Designing a minibinder for a Boseongicola polyketide cyclase family protein

The target was a polyketide cyclase / dehydrase and lipid transport protein from Boseongicola, possibly a single domain of it.

Target sequence: MKLASQKIVEAPIADVYAAIMDFRSFEDMLAERGTRIERRGATQPPEPGAQWAASFKWHDRAYDVEAELVSVDPGCGYAIDSHGNGITCMAVVDLQEASVSETKLFISFEFGATTFASKLLLQTLRLTGHSLNRRLDQRVETFAAKLARRA

Starting minibinder sequence: SIDEDAAIRAHRIFAVFLYDLKYNAGSPDGIREAFRRFRESIEEANIKLSEEDINAVIDATKFALRLFGINEEDFIKEIEELRDLFERLRRQ

Folding the sequences together gives this model.
Amino acid sequence: MKLASQKIVEAPIADVYAAIMDFRSFEDMLAERGTRIERRGATQPPEPGAQWAASFKWHDRAYDVEAELVSVDPGCGYAIDSHGNGITCMAVVDLQEASVSETKLFISFEFGATTFASKLLLQTLRLTGHSLNRRLDQRVETFAAKLARRA
Amino acid sequence: SIDEDAAIRAHRIFAVFLYDLKYNAGSPDGIREAFRRFRESIEEANIKLSEEDINAVIDATKFALRLFGINEEDFIKEIEELRDLFERLRRQ
């Protein structure tokens, strides 16, 4: 199952890149929303091999997730590989300069399932994929709007 | 293994059940019919699941009801009958 969103952000690519690489701000946001999250890596910005352990609840189900920053394309984006509860996810963030003041932001999530239980869950989520993608679009829009105001 | 074959068949039958629930989400009688067809298919295929996998199917069913806007409290009997069927088949 794949979720994807793209948006033209009214900000220079360097500003957008700095924002997507600010993992501490994302960690703080998740913690404020009740996610227990721990980073295993001291560098800022993080380098490939940086890891996170997170715990949260969603629709009354508990999840324990391990994630790793597996690649960084400097100035352009990164990829995070994660897994938990038999669910796998590859998250990709990519940037493309549209002009000196506009950046195309692309984000995607590719989900897989490795257990009997997680396959049942993923089968169910596929029937709601449009709704989940709409939620992703809304979050990307909010992020883009905040970043454009700062520029 | 034999368990792998049962899992594959269970996933196929569950996929039909999910579609059936979604298609009938606005009709209590249609939802009850979807549960009946699911139980009938599980019994006909003689699906034997472990206790853990039975719990997974029940949990996934409740999750599906929630995502399709169906109040699971209106279908407690159907959920119990589904669990009872799986437990009976497991013990045979």
């Amino acid at each position: 199952m794949k979720l994807a969103s793209q948006k033209i952000v009214e900000a220079p690519i360097a500003d957008v890149y700095a924002a997507i690489m600010d993992f501490r701000s994302f960690e703080d946001m998740l913690a404020e929303r009740g996610t227990r999250i721990e980073r295993r890596g001291a560098t800022q910005p993080p380098e490939p091999g940086a890891q996170w352990a997170a715990s949260f609840k969603w629709h009354d189900r508990a999840y324990d997730v391990e994630a790793e920053l597996v690649s960084v394309d400097p100035g352009c984006g990164y990829a995070i590989d994660s897994h938990g509860n038999g669910i796998t996810c590859m998250a990709v963030v990519d940037l493309q300069e549209a002009s000196v003041s506009e950046t195309k932001l692309f984000i995607s999530f590719e989900f897989g399932a490795t257990t009997f239980a997680s396959k049942l869950l993923l089968q169910t989520l596929r029937l709601t994929g449009h709704s989940l993608n709409r939620r992703l679009d809304q979050r990307v829009e909010t992020f883009a709007a905040k970043l454009a105001r700062r520029a | 293994s034999i368990d792998e074959d049962a899992a594959i068949r269970a996933h196929r039958i569950f996929a039909v059940f999910l579609y059936d629930l979604k298609y009938n989400a606005g009709s209590p009688d249609g939802i009850r019919e979807a549960f009946r067809r699911f139980r009938e298919s599980i019994e006909e295929a003689n699906i034997k699941l472990s206790e853990e996998d039975i719990n997974a199917v029940i949990d996934a069913t409740k999750f599906a009801l929630r995502l399709f806007g169906i109040n699971e409290e209106d279908f407690i009997k159907e959920i119990e009958e589904l669990r009872d069927l799986f437990e009976r088949l497991r013990r045979q």

All structures and binding changes described here were computed, and none was checked by experiment.

The first design put glycine in place of the binder's Ala15, threonine in place of Tyr19 and isoleucine in place of Ala64. The old residues only grazed target Gln123, Leu127 and Thr124, respectively. Predicted affinity fell. Ile64 packed against target Thr124, but Thr19 made no lasting contact, and binder Lys22 lost its hold on target Leu127, a loss that may have outweighed the new packing.

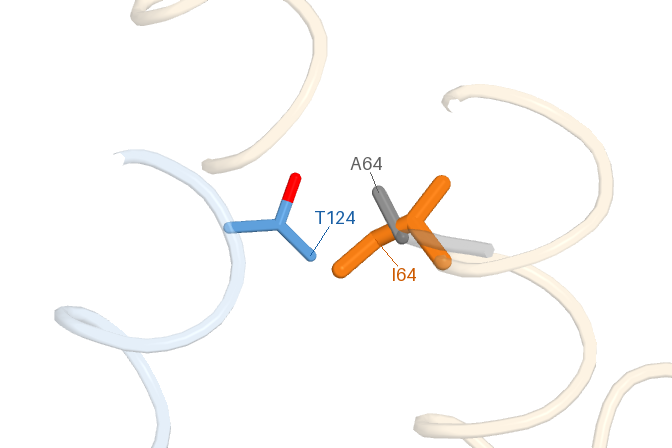
Isoleucine in place of binder Ala64 near target Thr124, with the old side chain gray, the new one orange and target residues blue. In every panel, a dashed line is a polar contact in that particular model; the discussion ignores those that don't recur across predictions.

Again from the starting binder, the second design had methionine in place of His11, tryptophan in place of Ala56 and alanine in place of Phe63. His11 had touched target Phe116, Lys119, Leu120 and Gln123; Ala56, target Phe116 and Ala117; and Phe63, target Trp58, His59, Leu121, Thr124 and Leu125. This design was predicted to bind far worse. No reliable complex emerged, so crowding at position 56 and a cavity at position 63 were only possible explanations.

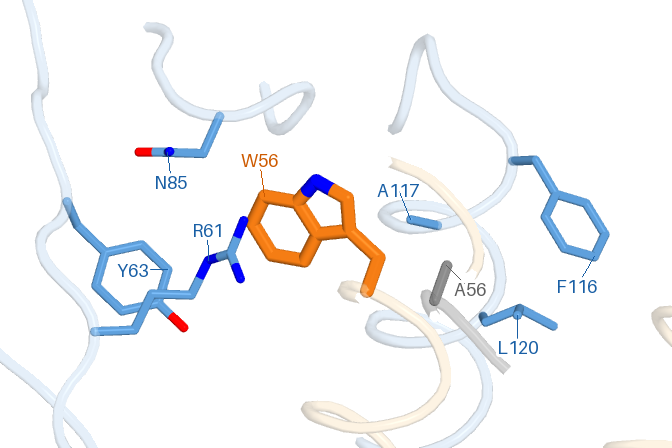
Tryptophan in place of binder Ala56, with target residues including Phe116, Ala117 and Leu120.

The third design placed methionine at Asp53 and aspartate at Asn55, both in binder helix 3. Asp53 had rested against target Phe116, whereas Asn55 had no stable partner. The pair was computed to be favorable, and this became the running best. Met53 still met target Phe116 and Asp55 stayed off the interface. A nonpolar side chain probably suited the aromatic ring better than a carboxylate, although the substitutions were not tested separately.

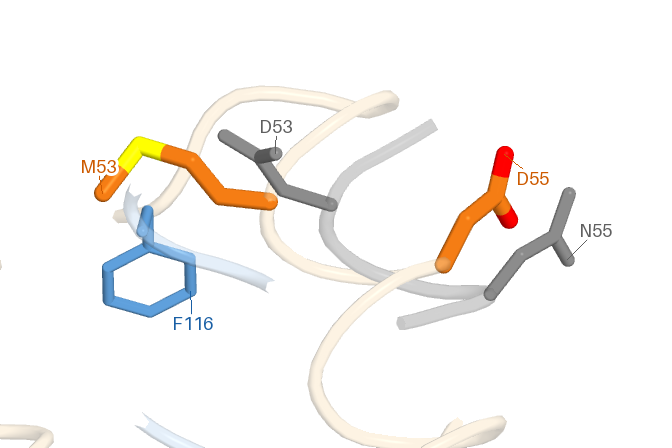
Methionine in place of binder Asp53 and aspartate in place of Asn55, with target Phe116.

Next came tyrosine in place of both Phe14 and Phe63 of the binder, with glutamine in place of Asp59. Phe14 had lain against target Leu120, Asp59 had brushed target Arg61, and Phe63 had spanned target His59, Arg61, Leu121, Thr124 and Leu125. The design scored below the running best. Tyr14 kept its partner, but binder Tyr63 packed against only the leucines, suggesting that its added hydroxyl fitted poorly.

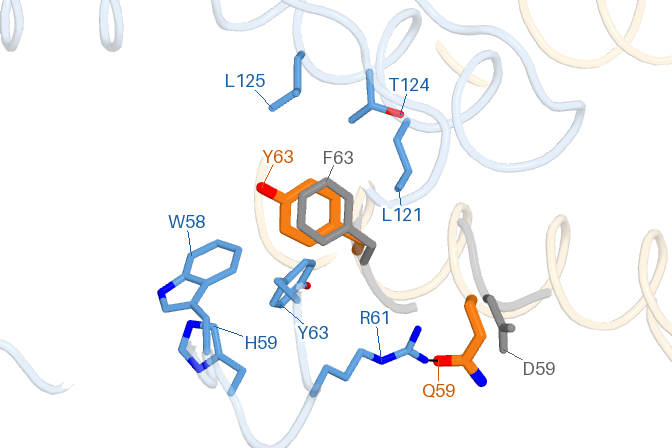
Tyrosine in place of binder Phe63 and glutamine in place of Asp59, near target His59, Arg61, Leu121 and Leu125.

In the fifth design, alanine replaced binder Leu18, which had touched target Gln123 and Thr124. Serine replaced binder Arg66, which had met target Asp60 and hydrogen-bonded to the backbone of target His59. Predicted affinity rose, and both substitutions were carried forward. Ser66 packed against target His59 and hydrogen-bonded to it. Ala18 made little contact, but binder Lys22, Leu67 and Phe68 gained packing on the target helix, perhaps because smaller neighbors let them settle closer.

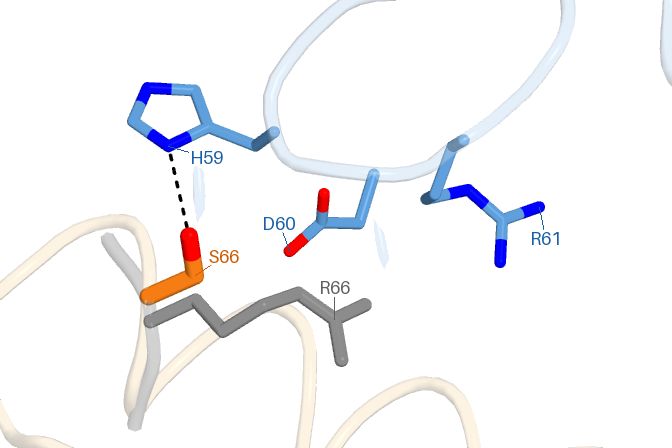
Serine in place of binder Arg66, with target His59, Asp60 and Arg61.

The sixth design had serine in place of binder His11 and lysine in place of Leu67. His11 had engaged target Phe116, Lys119, Leu120 and Gln123, while Leu67 had sat among target Trp58, His59, Thr124, Leu125 and Thr128. The change was computed to be unfavorable. Ser11 hydrogen-bonded to target Gln123 but lacked the histidine's packing. Lys67 retained only target His59 and Thr124 and lay close to target Arg135, so charge repulsion may have compounded the lost nonpolar contact.

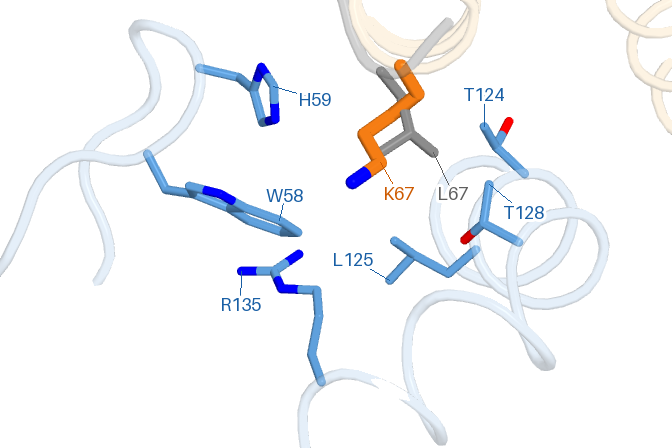
Lysine in place of binder Leu67, with target residues including His59, Thr124 and Arg135.

Tryptophan in place of binder His11 was then paired with leucine in place of Phe63. The histidine had lain along the target helix from Phe116 to Gln123, and the phenylalanine had touched target Trp58, His59, Arg61, Leu121 and Thr124. This design was predicted to bind worse than the running best. Trp11 lost target Phe116, and Leu63 reached only target His59 and Leu121. Leucine, though hydrophobic, probably could not cover the surface that the ring had.

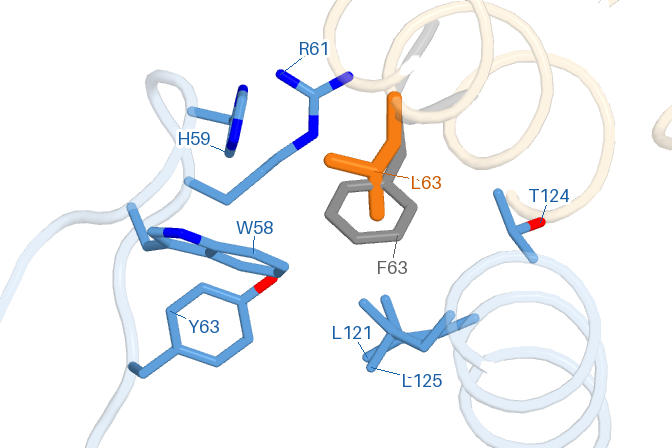
Leucine in place of binder Phe63, near target Trp58, His59, Arg61 and Leu121.

The eighth design put serine in place of binder Ala56, beside target Phe116 and Ala117, and alanine in place of binder Leu67, in the pocket between target Trp58 and Thr128. It scored below the running best. Ser56 kept the same neighbors, whereas Ala67 hardly reached the target, which suggested that the pocket needed a larger occupant.

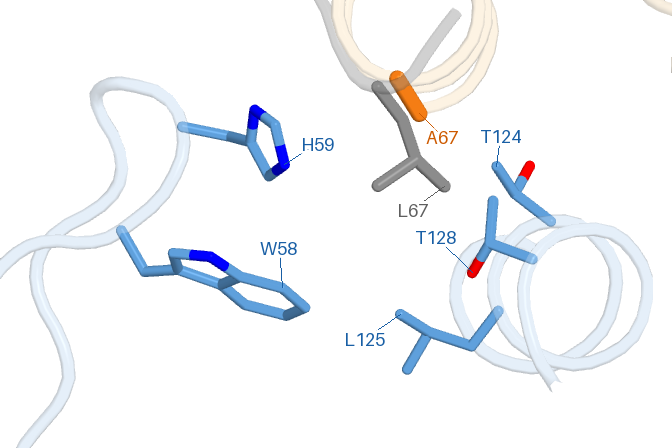
Alanine in place of binder Leu67, with target Trp58, His59, Thr124, Leu125 and Thr128.

The ninth design carried phenylalanine in place of binder His11 and glutamate in place of Asp59. Besides its packing, His11 had hydrogen-bonded to the backbone of target Phe116, and Asp59 had formed a salt bridge with target Arg61. Predicted affinity was essentially unchanged, and neither substitution was kept. Glu59 preserved the salt bridge, while Phe11 lost target Phe116 but still met Lys119, Leu120 and Gln123. Each replacement apparently did much the same job as its predecessor.

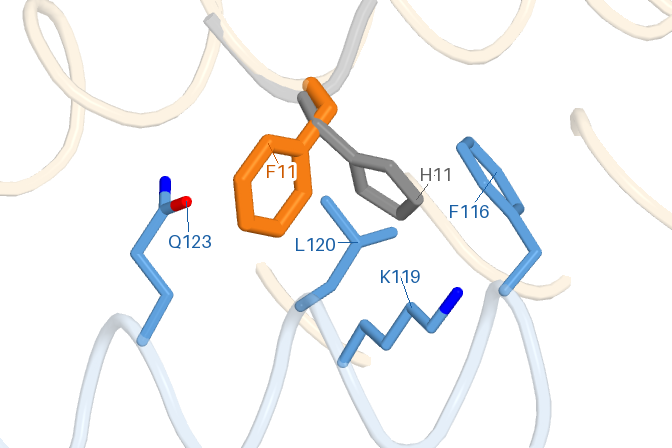
Phenylalanine in place of binder His11, with target Phe116, Lys119, Leu120 and Gln123.

In the tenth design, tyrosine replaced binder Phe14, a partner of target Leu120, and glutamine replaced binder Ala64, which had only skimmed target Thr124. Predicted affinity fell. Tyr14 stayed on target Leu120 and Gln64 packed against target Thr124, but binder Leu67 and Phe68 both lost that threonine. The longer side chain at position 64 may have displaced useful neighbors, though the tyrosine could also have contributed.

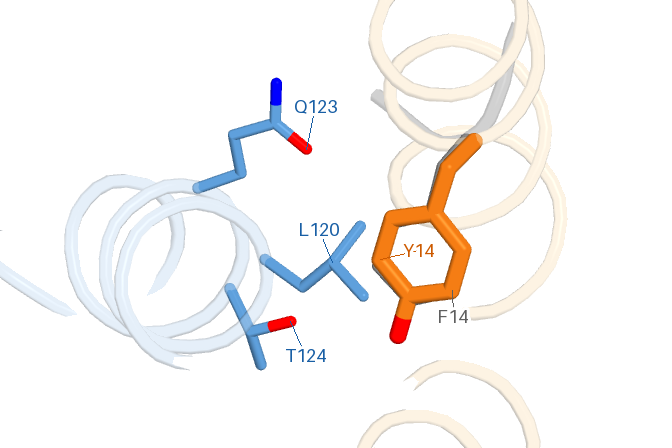
Tyrosine in place of binder Phe14, with target Leu120, Gln123 and Thr124.

The eleventh design combined methionine in place of binder Ala10, asparagine in place of His11 and tyrosine in place of Leu67. Ala10 had touched target Phe116; His11, target Phe116, Lys119, Leu120 and Gln123; and Leu67, target Trp58, His59, Thr124, Leu125 and Thr128. The design scored above the running best and replaced it.

Tyr67 kept all of the leucine's partners and added a hydrogen bond to target Thr128. Met10 lay against target Phe116, while Asn11 confined its packing and hydrogen bonding to target Gln123. A ring tipped with a hydroxyl plausibly suited a pocket lined with both nonpolar residues and threonines, but the gain could not be assigned to any one substitution.

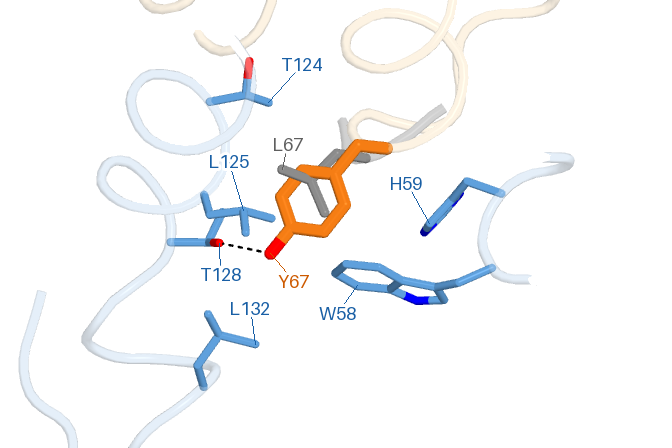
Tyrosine in place of binder Leu67, near target Trp58, His59, Leu125 and Thr128.

Histidine in place of binder Tyr19 and arginine in place of Tyr67 followed. Tyr19 had rested on target Leu127, and Tyr67 had filled the pocket beside target Thr128. The pair was computed to be strongly unfavorable. His19 still touched target Leu127, but Arg67 lost both target Leu125 and the hydrogen bond to Thr128. Placing a charge in this partly nonpolar site was a likely cost.

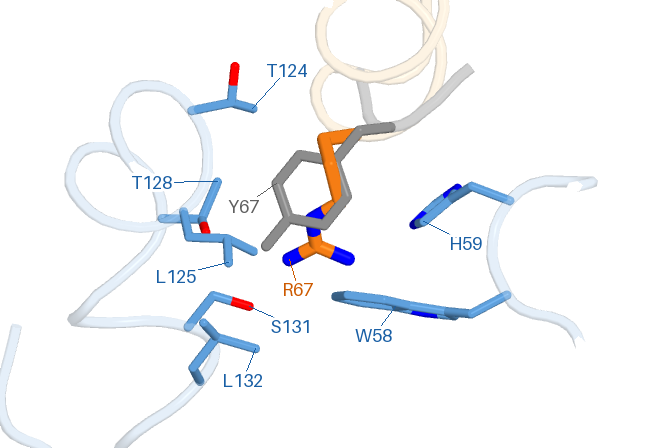
Arginine in place of binder Tyr67, near target Trp58, His59, Thr124 and Thr128.

The thirteenth design had tyrosine in place of binder Asn11, aspartate in place of Met53 and glutamate in place of Tyr67. The old residues had contacted target Gln123, Phe116 and the pocket around Trp58, respectively. Predicted affinity fell sharply. Tyr11 shifted to target Phe116 and Lys119, Asp53 returned a charge to the Phe116 ring, and Glu67 kept only target Thr124 and Thr128. Together with the lysine and arginine designs, this suggested that position 67 tolerated neither sign of charge well.

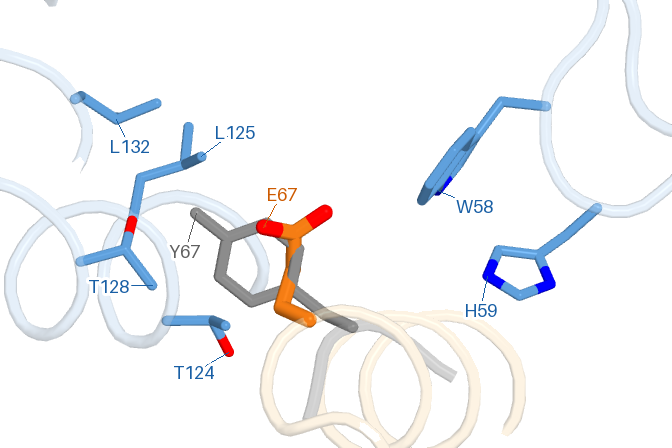
Glutamate in place of binder Tyr67, near target Trp58, Thr124, Leu125 and Thr128.

In the fourteenth design, isoleucine replaced binder Phe14 and arginine replaced Lys22, which had packed against target Leu120 and Leu127, respectively. The result was predicted to bind worse than the running best. Both contacts survived, Ile14 also reached target Gln123, and Arg22 hydrogen-bonded to the backbone of target Leu127. The contacts did not explain the decline.

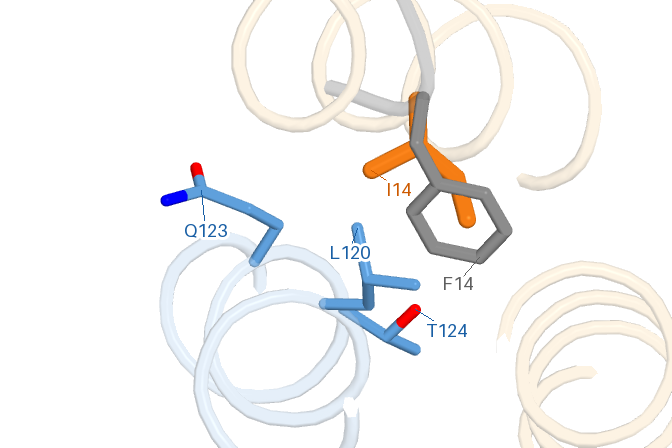
Isoleucine in place of binder Phe14, with target Leu120, Gln123 and Thr124.

The fifteenth design put valine in place of binder Met53 and tyrosine in place of Phe63. Met53 had touched target Phe116, and Phe63 had covered target Trp58, His59, Arg61, Leu121, Thr124 and Leu125. It scored far below the running best. The binder could not be placed with confidence, leaving no contacts to interpret, although valine's short reach and low helix propensity may have added to a poor fit of the tyrosine.

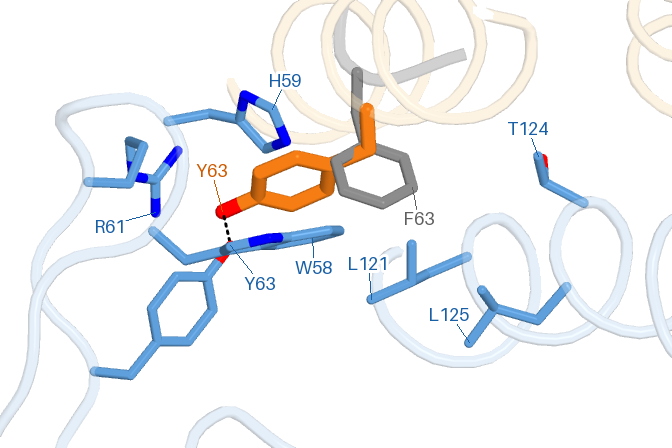
Tyrosine in place of binder Phe63, with target residues including Trp58, Arg61, Leu121 and Leu125.

The sixteenth design paired tyrosine in place of binder Phe63, on that same broad patch, with alanine in place of Ser66, which had hydrogen-bonded to target His59. The combination was computed to be highly unfavorable. Binder Tyr63 held only target Leu121 and Thr124, and Ala66, lacking a hydroxyl, lost the hydrogen bond. Both substitutions probably loosened the modelled grip on the target segment around His59.

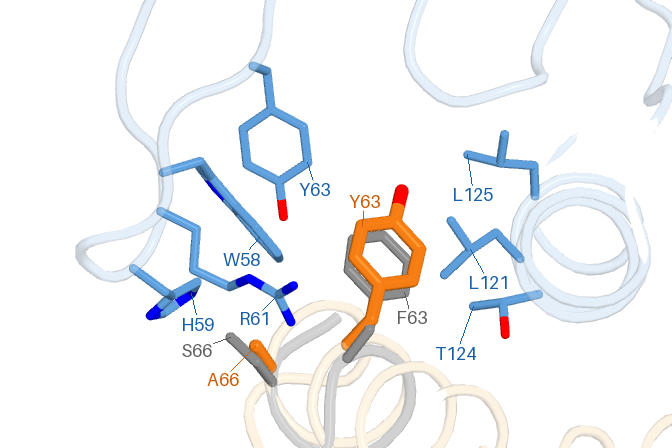
Tyrosine in place of binder Phe63 and alanine in place of Ser66, near target His59, Arg61, Leu121 and Thr124.

The eleventh design was the best overall. It had a confidently modelled interface and was predicted to bind far better than the starting binder, from which it differed by Met10, Asn11, Ala18, Met53, Asp55, Ser66 and Tyr67.

Final sequence: SIDEDAAIRMNRIFAVFAYDLKYNAGSPDGIREAFRRFRESIEEANIKLSEEMIDAVIDATKFALSYFGINEEDFIKEIEELRDLFERLRRQ

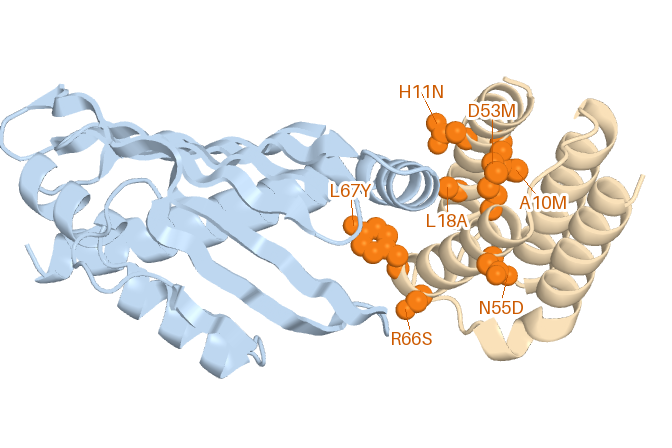
The final complex, with the target pale blue, the binder pale orange and the substituted side chains as orange spheres.

The predictions favored a binder whose helices 1 and 3 covered the target helix from Phe116 to Thr128 with mostly nonpolar side chains. Binder Ala7, Met10, Met53, Ala56 and Val57 gathered around target Phe116; binder Phe14, Val57 and Ala60 met target Leu120; and binder Tyr19 and Lys22 lay against target Leu127. The broadest contacts came from phenylalanine at binder position 63 and a large uncharged residue, preferably tyrosine, at position 67, both bridging that helix to target Trp58 and His59. Polar contacts completed the interface, with binder Asn11 meeting target Gln123, binder Ser66 meeting target His59, and an acidic residue at binder position 59 pairing with target Arg61.

The predictions disfavored designs with a charge or alanine at binder position 67, with tyrosine, leucine or alanine at 63, with bulkier residues at 64, or with tyrosine or isoleucine at 14. Because every design changed several residues at once, these preferences were inferred from recurring patterns rather than from isolated substitutions.